The target was an endonuclease from Alphaproteobacteria, and the sequence used may represent a single domain of it. The binding site lay mainly on a set of strands where arginines surround aromatic and aliphatic side chains, and extended to a helix near the N-terminus.

Target sequence: MYKQLFLIAAATAAVASATVATSAEARQRGRVVSVQGSGGRGYVKQRSVSRQPGSTSINRSLQTNNGRGYNSNRSANWGDGSYNGGRTTTLNDGTSFGRSTTATNNGDGTASYASTRTRRDGTSTSVSGTVNRDPY

Starting design, an 81-residue helical minibinder: DKLLEAAIKQGLEELDDFMYIMKYYEIPMDYEIAKKYMIKLVKLQAAGDKKGIKALKKEMAKVVGPIDADLFFDYFVDSDD

Predicted complex (target, then binder):
């Protein structure tokens, strides 16, 4: 059931984490890593992962030595024949962009989806449709 | 198939956002190289091939350097590591 919804979500959500979580404990993990490059260039990255049955949320930040950086959240929720997920990224200068996708198993061998991309200039594009789950 | 083609198209749209981030950091990356690796990454993610994704990162690091490959894979790959 959820395998096809994850394939649809991957197709419309630009390869968000599509693997079905099979281990069902709620978990939260955080990590901070510093990377230093030549010439004093480097960055600090932070990641926080929260997983539980039917839900994944991953928050990231990356900050460079010159004060530029981003924060990003990717999340997915699924269950009862549906999927809702997406990603939102915000740069330190306030620029924001992302995508949101829903998919629903219709129960008749088809699935419906809707996906909205929000661009850096604030405009949005939406696509929607219905696909057959049988590619044959 | 059509779902894989749609996933590649959307991956390239997200790559455009990533290329903007790299330009914002003043770390230029060649678009044609990034596109090649983005397409490969999308296919591996659709297949659930975690070992292939790790190998692809090592391959990309040989072409663009380990820092740039780390920035690319950190942005696009969701992992606990």
């Amino acid at each position: 059931m959820y395998k096809q919804l994850f394939l649809i979500a991957a197709a419309t959500a630009a390869v968000a984490s599509a693997t079905v979580a099979t281990s069902a404990e709620a978990r939260q993990r955080g990590r901070v890593v510093s990377v230093q490059g030549s010439g004093g260039r480097g960055y600090v990255k932070q990641r926080s992962v929260s997983r539980q049955p039917g839900s994944t949320s991953i928050n990231r930040s990356l900050q460079t030595n010159n004060g530029r950086g981003y924060n990003s959240n990717r999340s997915a929720n699924w269950g009862d024949g549906s999927y809702n997920g997406g990603r939102t990224t915000t740069l330190n200068d306030g620029t924001s962009f992302g995508r949101s996708t829903t998919a629903t198993n219709n129960g008749d061998g088809t699935a419906s989806y809707a996906s909205t991309r929000t661009r850096r200039d604030g405009t949005s594009t939406s696509v929607s449709g219905t696909v057959n789950r049988d590619p044959y | 198939d059509k779902l894989l083609e749609a996933a590649i198209k959307q991956g390239l749209e997200e790559l455009d956002d990533f290329m903007y981030i790299m330009k914002y950091y003043e770390i230029p990356m060649d678009y044609e190289i990034a596109k090649k690796y983005m397409i490969k990454l999308v296919k591996l993610q659709a297949a659930g091939d975690k070992k292939g994704i790790k190998a692809l990162k090592k391959e990309m690091a040989k072409v663009v350097g380990p820092i740039d490959a780390d920035l690319f894979f950190d942005y696009f790959v969701d992992s606990d590591d």

All structures and binding effects described here were predicted by computation, and none was measured. Each mutant was built from the best design so far and compared with it.

## Mutant 1: I21M

I21, in binder helix 1, rested against the target's Y70, L91 and F97. With methionine there, predicted binding was stronger, and the change was kept. M21 met the same residues, so its longer, more flexible side chain may simply have fitted this hydrophobic patch better.

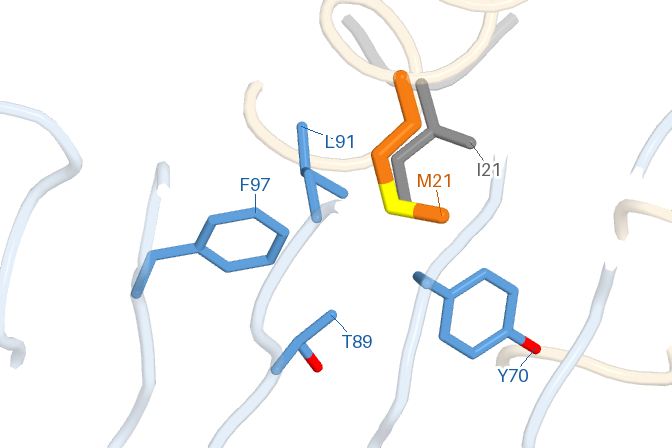
I21M beside target Y70, T89, L91 and F97, with the old side chain in gray, the new one in orange and target residues in blue. Dashes in these pictures mark polar contacts in a single prediction; a bond that most other predictions lack is treated as absent in the text.

## Mutant 2: F76N+S79E

F76, in binder helix 4, only grazed target R74 and R87, while S79, in the C-terminal tail, had a backbone hydrogen bond with target R47. Predicted affinity was essentially unchanged, and neither change was kept. N76 found no steady partner, whereas E79 contacted target S17 and formed a salt bridge with target R51. That new ion pair apparently brought no net benefit in this combination.

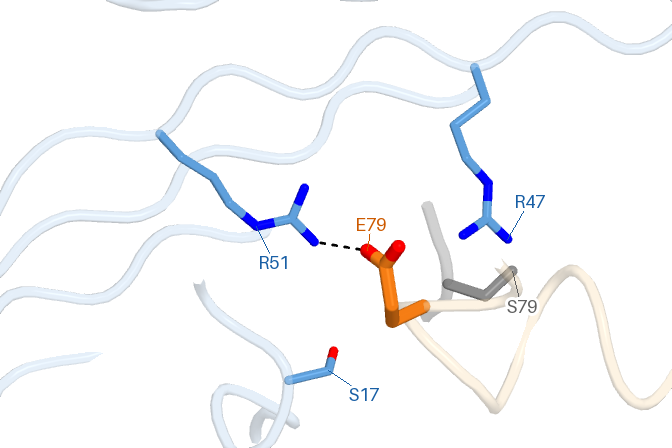
S79E with target S17, R47 and R51.

## Mutant 3: E13V+Y20K

In binder helix 1, E13 formed a salt bridge with target R99 and met target R117 through packing and a backbone hydrogen bond. Binder Y20 lay against target L91 and R120. The mutant underperformed severely in silico and was discarded. It could not be placed reliably on the target, so its contacts were unknown. Removing an acid and adding a lysine near arginines were both plausible causes.

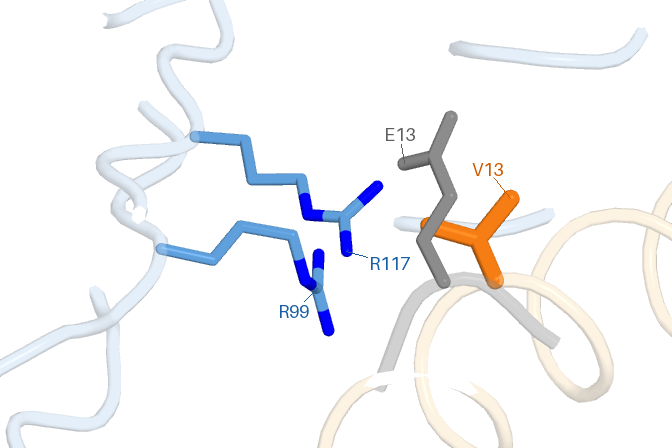
E13V with target R99 and R117.

## Mutant 4: I67D+D68N

In binder helix 4, I67 contacted target V35, G37 and Y43, and D68 formed a salt bridge with target R41. Predicted affinity rose, and both changes were carried forward. D67 only brushed target V35 and Y43, and N68 had no steady contact, although binder D78 gained a backbone hydrogen bond with target R51. The sparser local contacts did not explain the improvement.

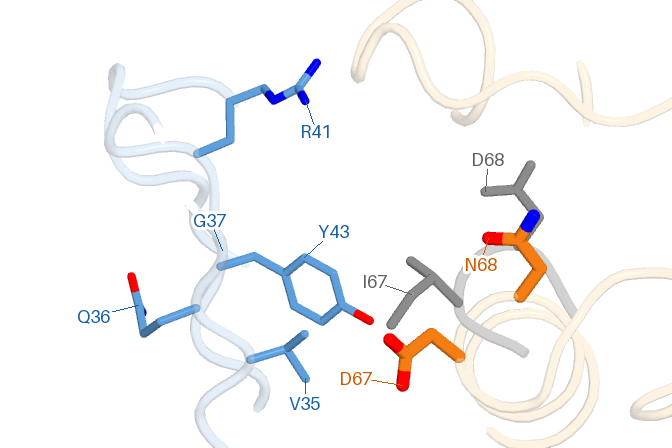
I67D+D68N with target V35, G37, R41 and Y43.

## Mutant 5: Y20F+Y75F

Binder Y20 touched target L91 and R120. Y75, in binder helix 4, lay against target Y70 and R87 and hydrogen-bonded to target T89. Predicted binding was weaker, so the tyrosines stayed. Both phenylalanines preserved the ring packing, but F75 lacked the hydroxyl needed to bond to T89. That loss was a likely cause, though Y20F may have contributed.

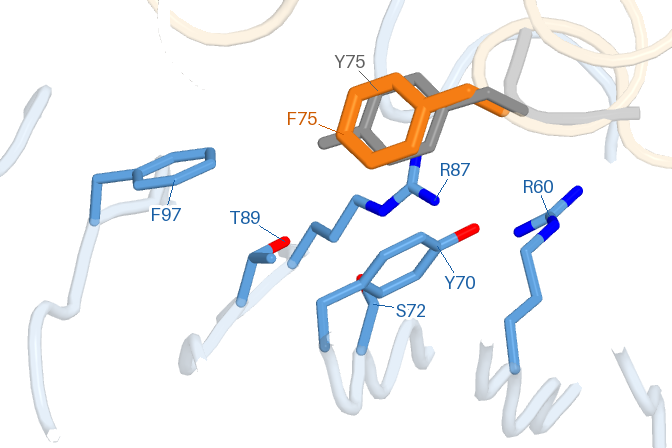
Y75F among target residues including Y70, R87 and T89.

## Mutant 6: D17N+D74M

D17, in binder helix 1, touched target F97 and formed salt bridges with target R117 and R120. D74, in binder helix 4, had a salt bridge with target R47 and a backbone hydrogen bond with target R60. Predicted affinity fell, and the pair was dropped. N17 still touched F97 and hydrogen-bonded to R120, while M74 kept the backbone bond and leaned on target K45. Neither could form salt bridges, which probably mattered on so basic a surface.

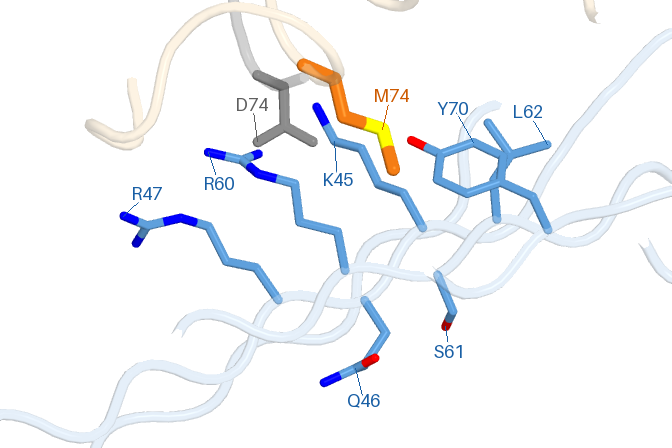
D74M among target residues including K45, R47 and R60.

## Mutant 7: Q10R

Q10, in binder helix 1, sat against target R99. Arginine performed about equally in silico and was not adopted. R10 also reached target T12 and A14, but brought its positive charge close to R99. The added packing and the repulsion may have cancelled out.

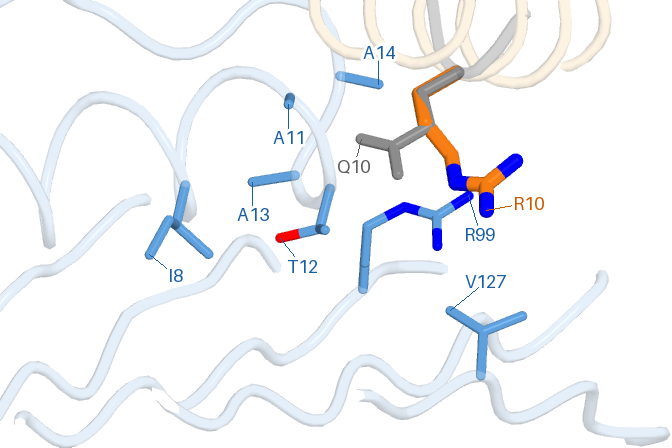
Q10R among target residues including T12, A14 and R99.

## Mutant 8: D17S+V77I

Binder D17 paired with target R117 and R120 and touched target F97. V77, in the binder's tail, had backbone hydrogen bonds with target R47 and R60. The changes weakened predicted binding and were set aside. S17 kept only the F97 contact, and I77 only the R60 bond. Together with mutant 6, this suggested that charge mattered at position 17, although neither mutant tested it alone.

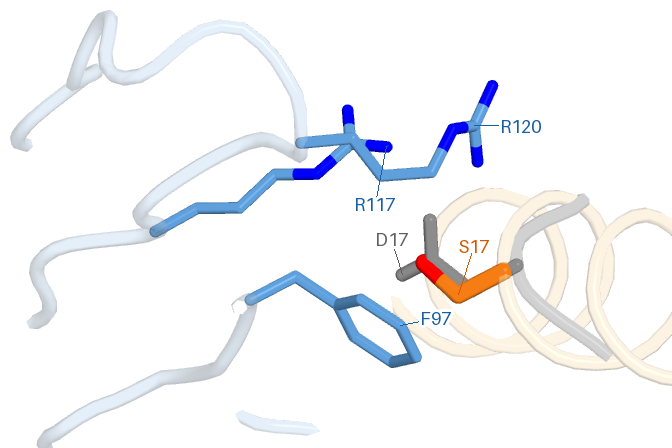
D17S with target F97, R117 and R120.

## Mutant 9: A7F+D70E

A7, in binder helix 1, contacted target A11, and D70, in binder helix 4, formed a salt bridge with target K45. This mutant underperformed the best design so far in silico and was rejected. F7 touched target I8 as well as A11, and E70 kept the salt bridge, so the local contacts offered no explanation. The binder's tail lost backbone hydrogen bonds with target R47 and R51, perhaps because the larger side chains shifted the binder.

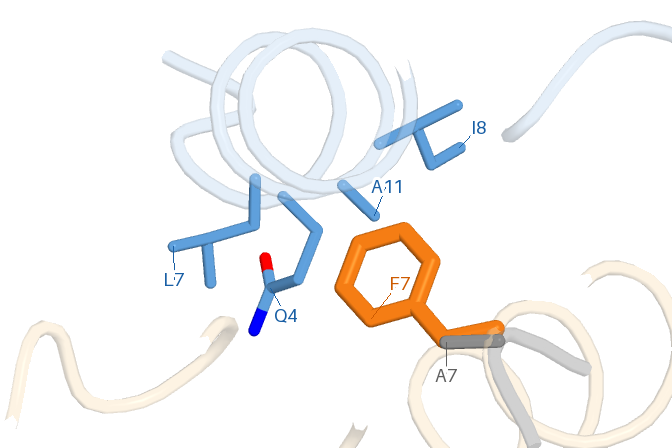
A7F with target Q4, L7, I8 and A11.

## Mutant 10: E13D+E26T

Binder E13 engaged target R99 and R117, and E26, in the loop after binder helix 1, formed a salt bridge with target R68. Predicted affinity fell, and both glutamates were retained. D13 formed salt bridges with R99 and R117, but T26 lost R68 and only skimmed target R41. Binder Y24 also lost its backbone bond to R68 and its contact with target L91. Either a loosened loop or the shorter reach of aspartate could have been responsible.

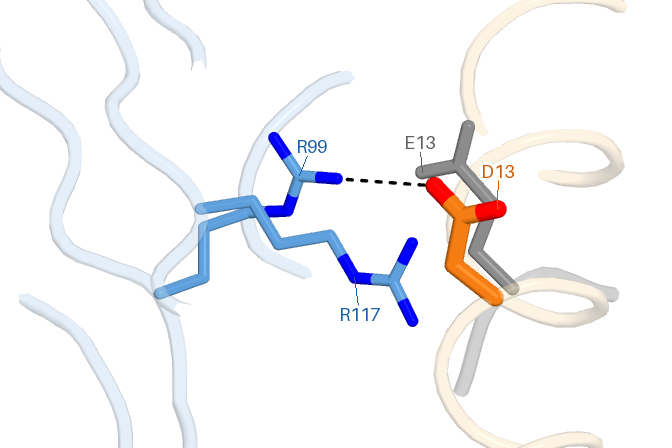
E13D with target R99 and R117.

## Mutant 11: L3M+E26R

L3, early in binder helix 1, had no steady target contact at this stage, while binder E26 paired with target R68. Predicted binding stayed about level, and the changes were not kept. M3 made glancing contact with target I8 and V131, and R26 lay against R68 despite their like charges. The salt bridge at position 26 therefore appeared dispensable.

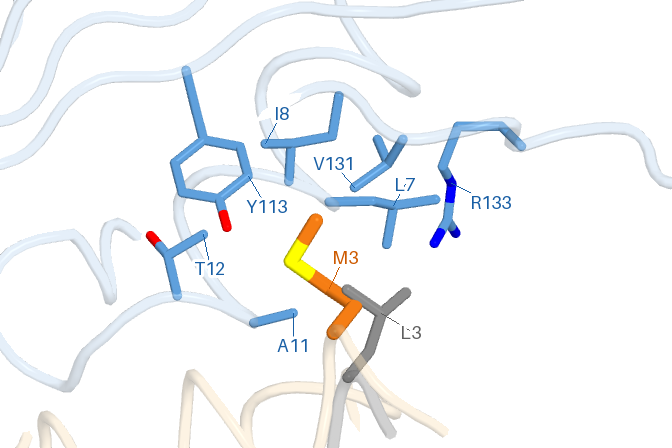
L3M among target residues including I8, A11 and V131.

## Mutant 12: F76L

Binder F76 had no persistent target partner in the best design so far. Leucine left predicted affinity much as it was and was not adopted. L76 only grazed target R87, consistent with a peripheral position that tolerated different side chains.

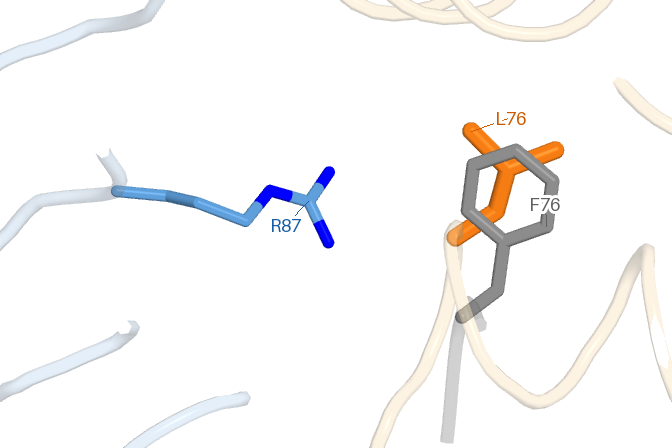
F76L with target R87.

## Mutant 13: L71N+V77Q

L71, in binder helix 4, rested on target Y43 and K45, while binder V77 had backbone hydrogen bonds with target R47 and R60. The result was weaker predicted binding, and the mutant was discarded. N71 traded the packing for a hydrogen bond to K45, and Q77 kept only the R60 bond. Lost hydrophobic contact and a looser tail were both possible reasons.

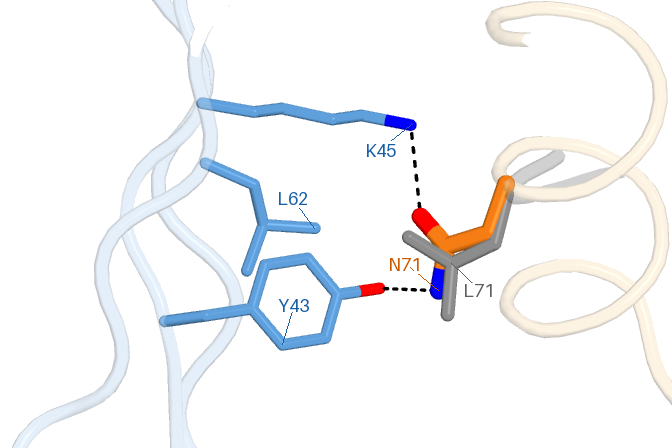
L71N with target Y43, K45 and L62.

## Mutant 14: E13L+S79A

Binder E13 formed a salt bridge with target R99 and contacted target R117, and binder S79 hydrogen-bonded to target R47. Predicted affinity fell sharply, and neither change was kept. L13 held on to R117 but lost the salt bridge, while A79 had a backbone bond with target R51. Target R47 lost its links to binder positions 74, 77 and 79. Both large setbacks had put a hydrophobic residue at position 13, implicating the missing acid, though the rearranged tail may have added to the cost.

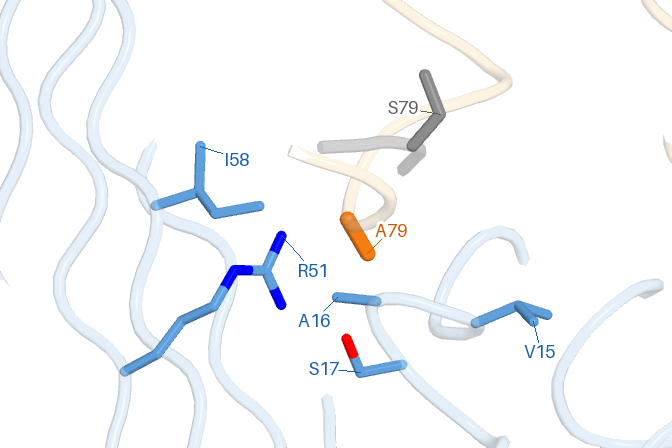
S79A with target V15, A16, S17, R51 and I58, the old binder being superimposed on the new pose.

## Mutant 15: Y25L+A46M

Y25, at the end of binder helix 1, contacted target L62, T64, R68, G69 and Y70. A46, in binder helix 2, lightly touched target L7. The mutant outperformed the best design so far in silico and replaced it. L25 kept the same partners, M46 only brushed target L7 and A11, and binder E26 gained a hydrogen bond to target N66. Leucine may have fitted this patch more easily than the larger tyrosine.

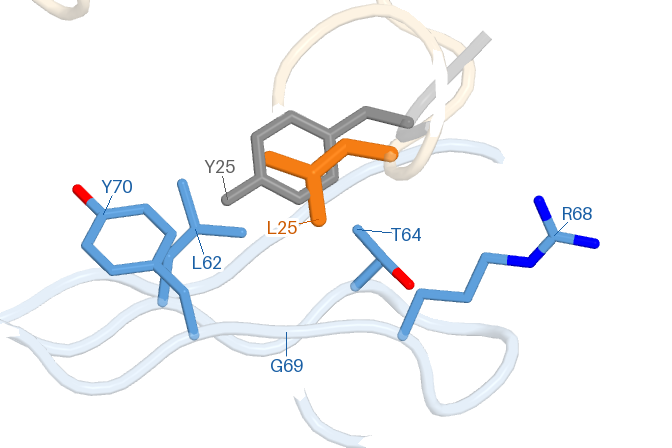
Y25L with target L62, T64, R68, G69 and Y70.

## Mutant 16: M46A

This change restored alanine in place of binder M46, which had marginal contact with target L7 and A11. Predicted binding was about the same, so M46 remained. A46 made similarly faint contact with target L7 and A10. Because the mutant still carried L25, the preceding gain most likely came from Y25L.

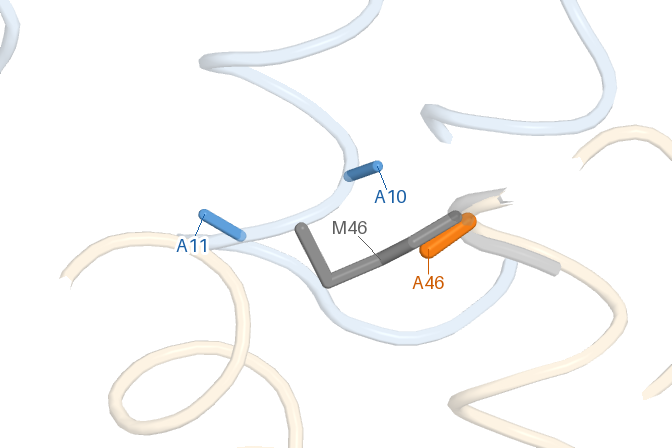
M46A with target A10 and A11.

## The final design

The best design overall was mutant 15, which carried I21M+Y25L+A46M+I67D+D68N. Its predicted binding was far stronger than that of the starting design, and its interface was modelled with confidence.

Final sequence: DKLLEAAIKQGLEELDDFMYMMKYLEIPMDYEIAKKYMIKLVKLQMAGDKKGIKALKKEMAKVVGPDNADLFFDYFVDSDD

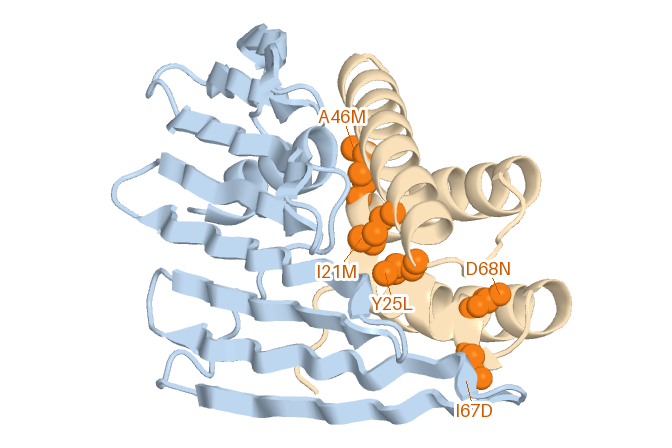
The final complex, with the target in pale blue, the binder in pale orange and side chains that differ from the start as orange spheres.

## What the predictions favored

The predictions favored an acidic binder face matched to the target's basic residues. In helix 1, this meant glutamate at position 13 for target R99 and aspartate at 17 for target R117 and R120. In helix 4 and the tail, binder D70, D74, D78, D80 and D81 formed salt bridges along the target's strands.

Between these charges, the preferred binder residues were methionine at 21, against target Y70 and L91, leucine at 25, against target L62 and its neighbors, and leucine at 71, against target Y43. Tyrosines were favored at 20 and 75, the latter bonding to target T89. Binder D67 and N68 helped as a pair for unclear reasons, while positions 3, 10, 46 and 76 tolerated the substitutions tried.

Every unfavorable change was tested alongside another, so individual blame remained an inference. With that limit, the predictions argued against neutralizing binder D17 or D74, making position 71 polar, enlarging positions 7 and 70 together, or disturbing the tail's hydrogen bonds to target R47. Above all, they argued against replacing binder E13 with a hydrophobic residue.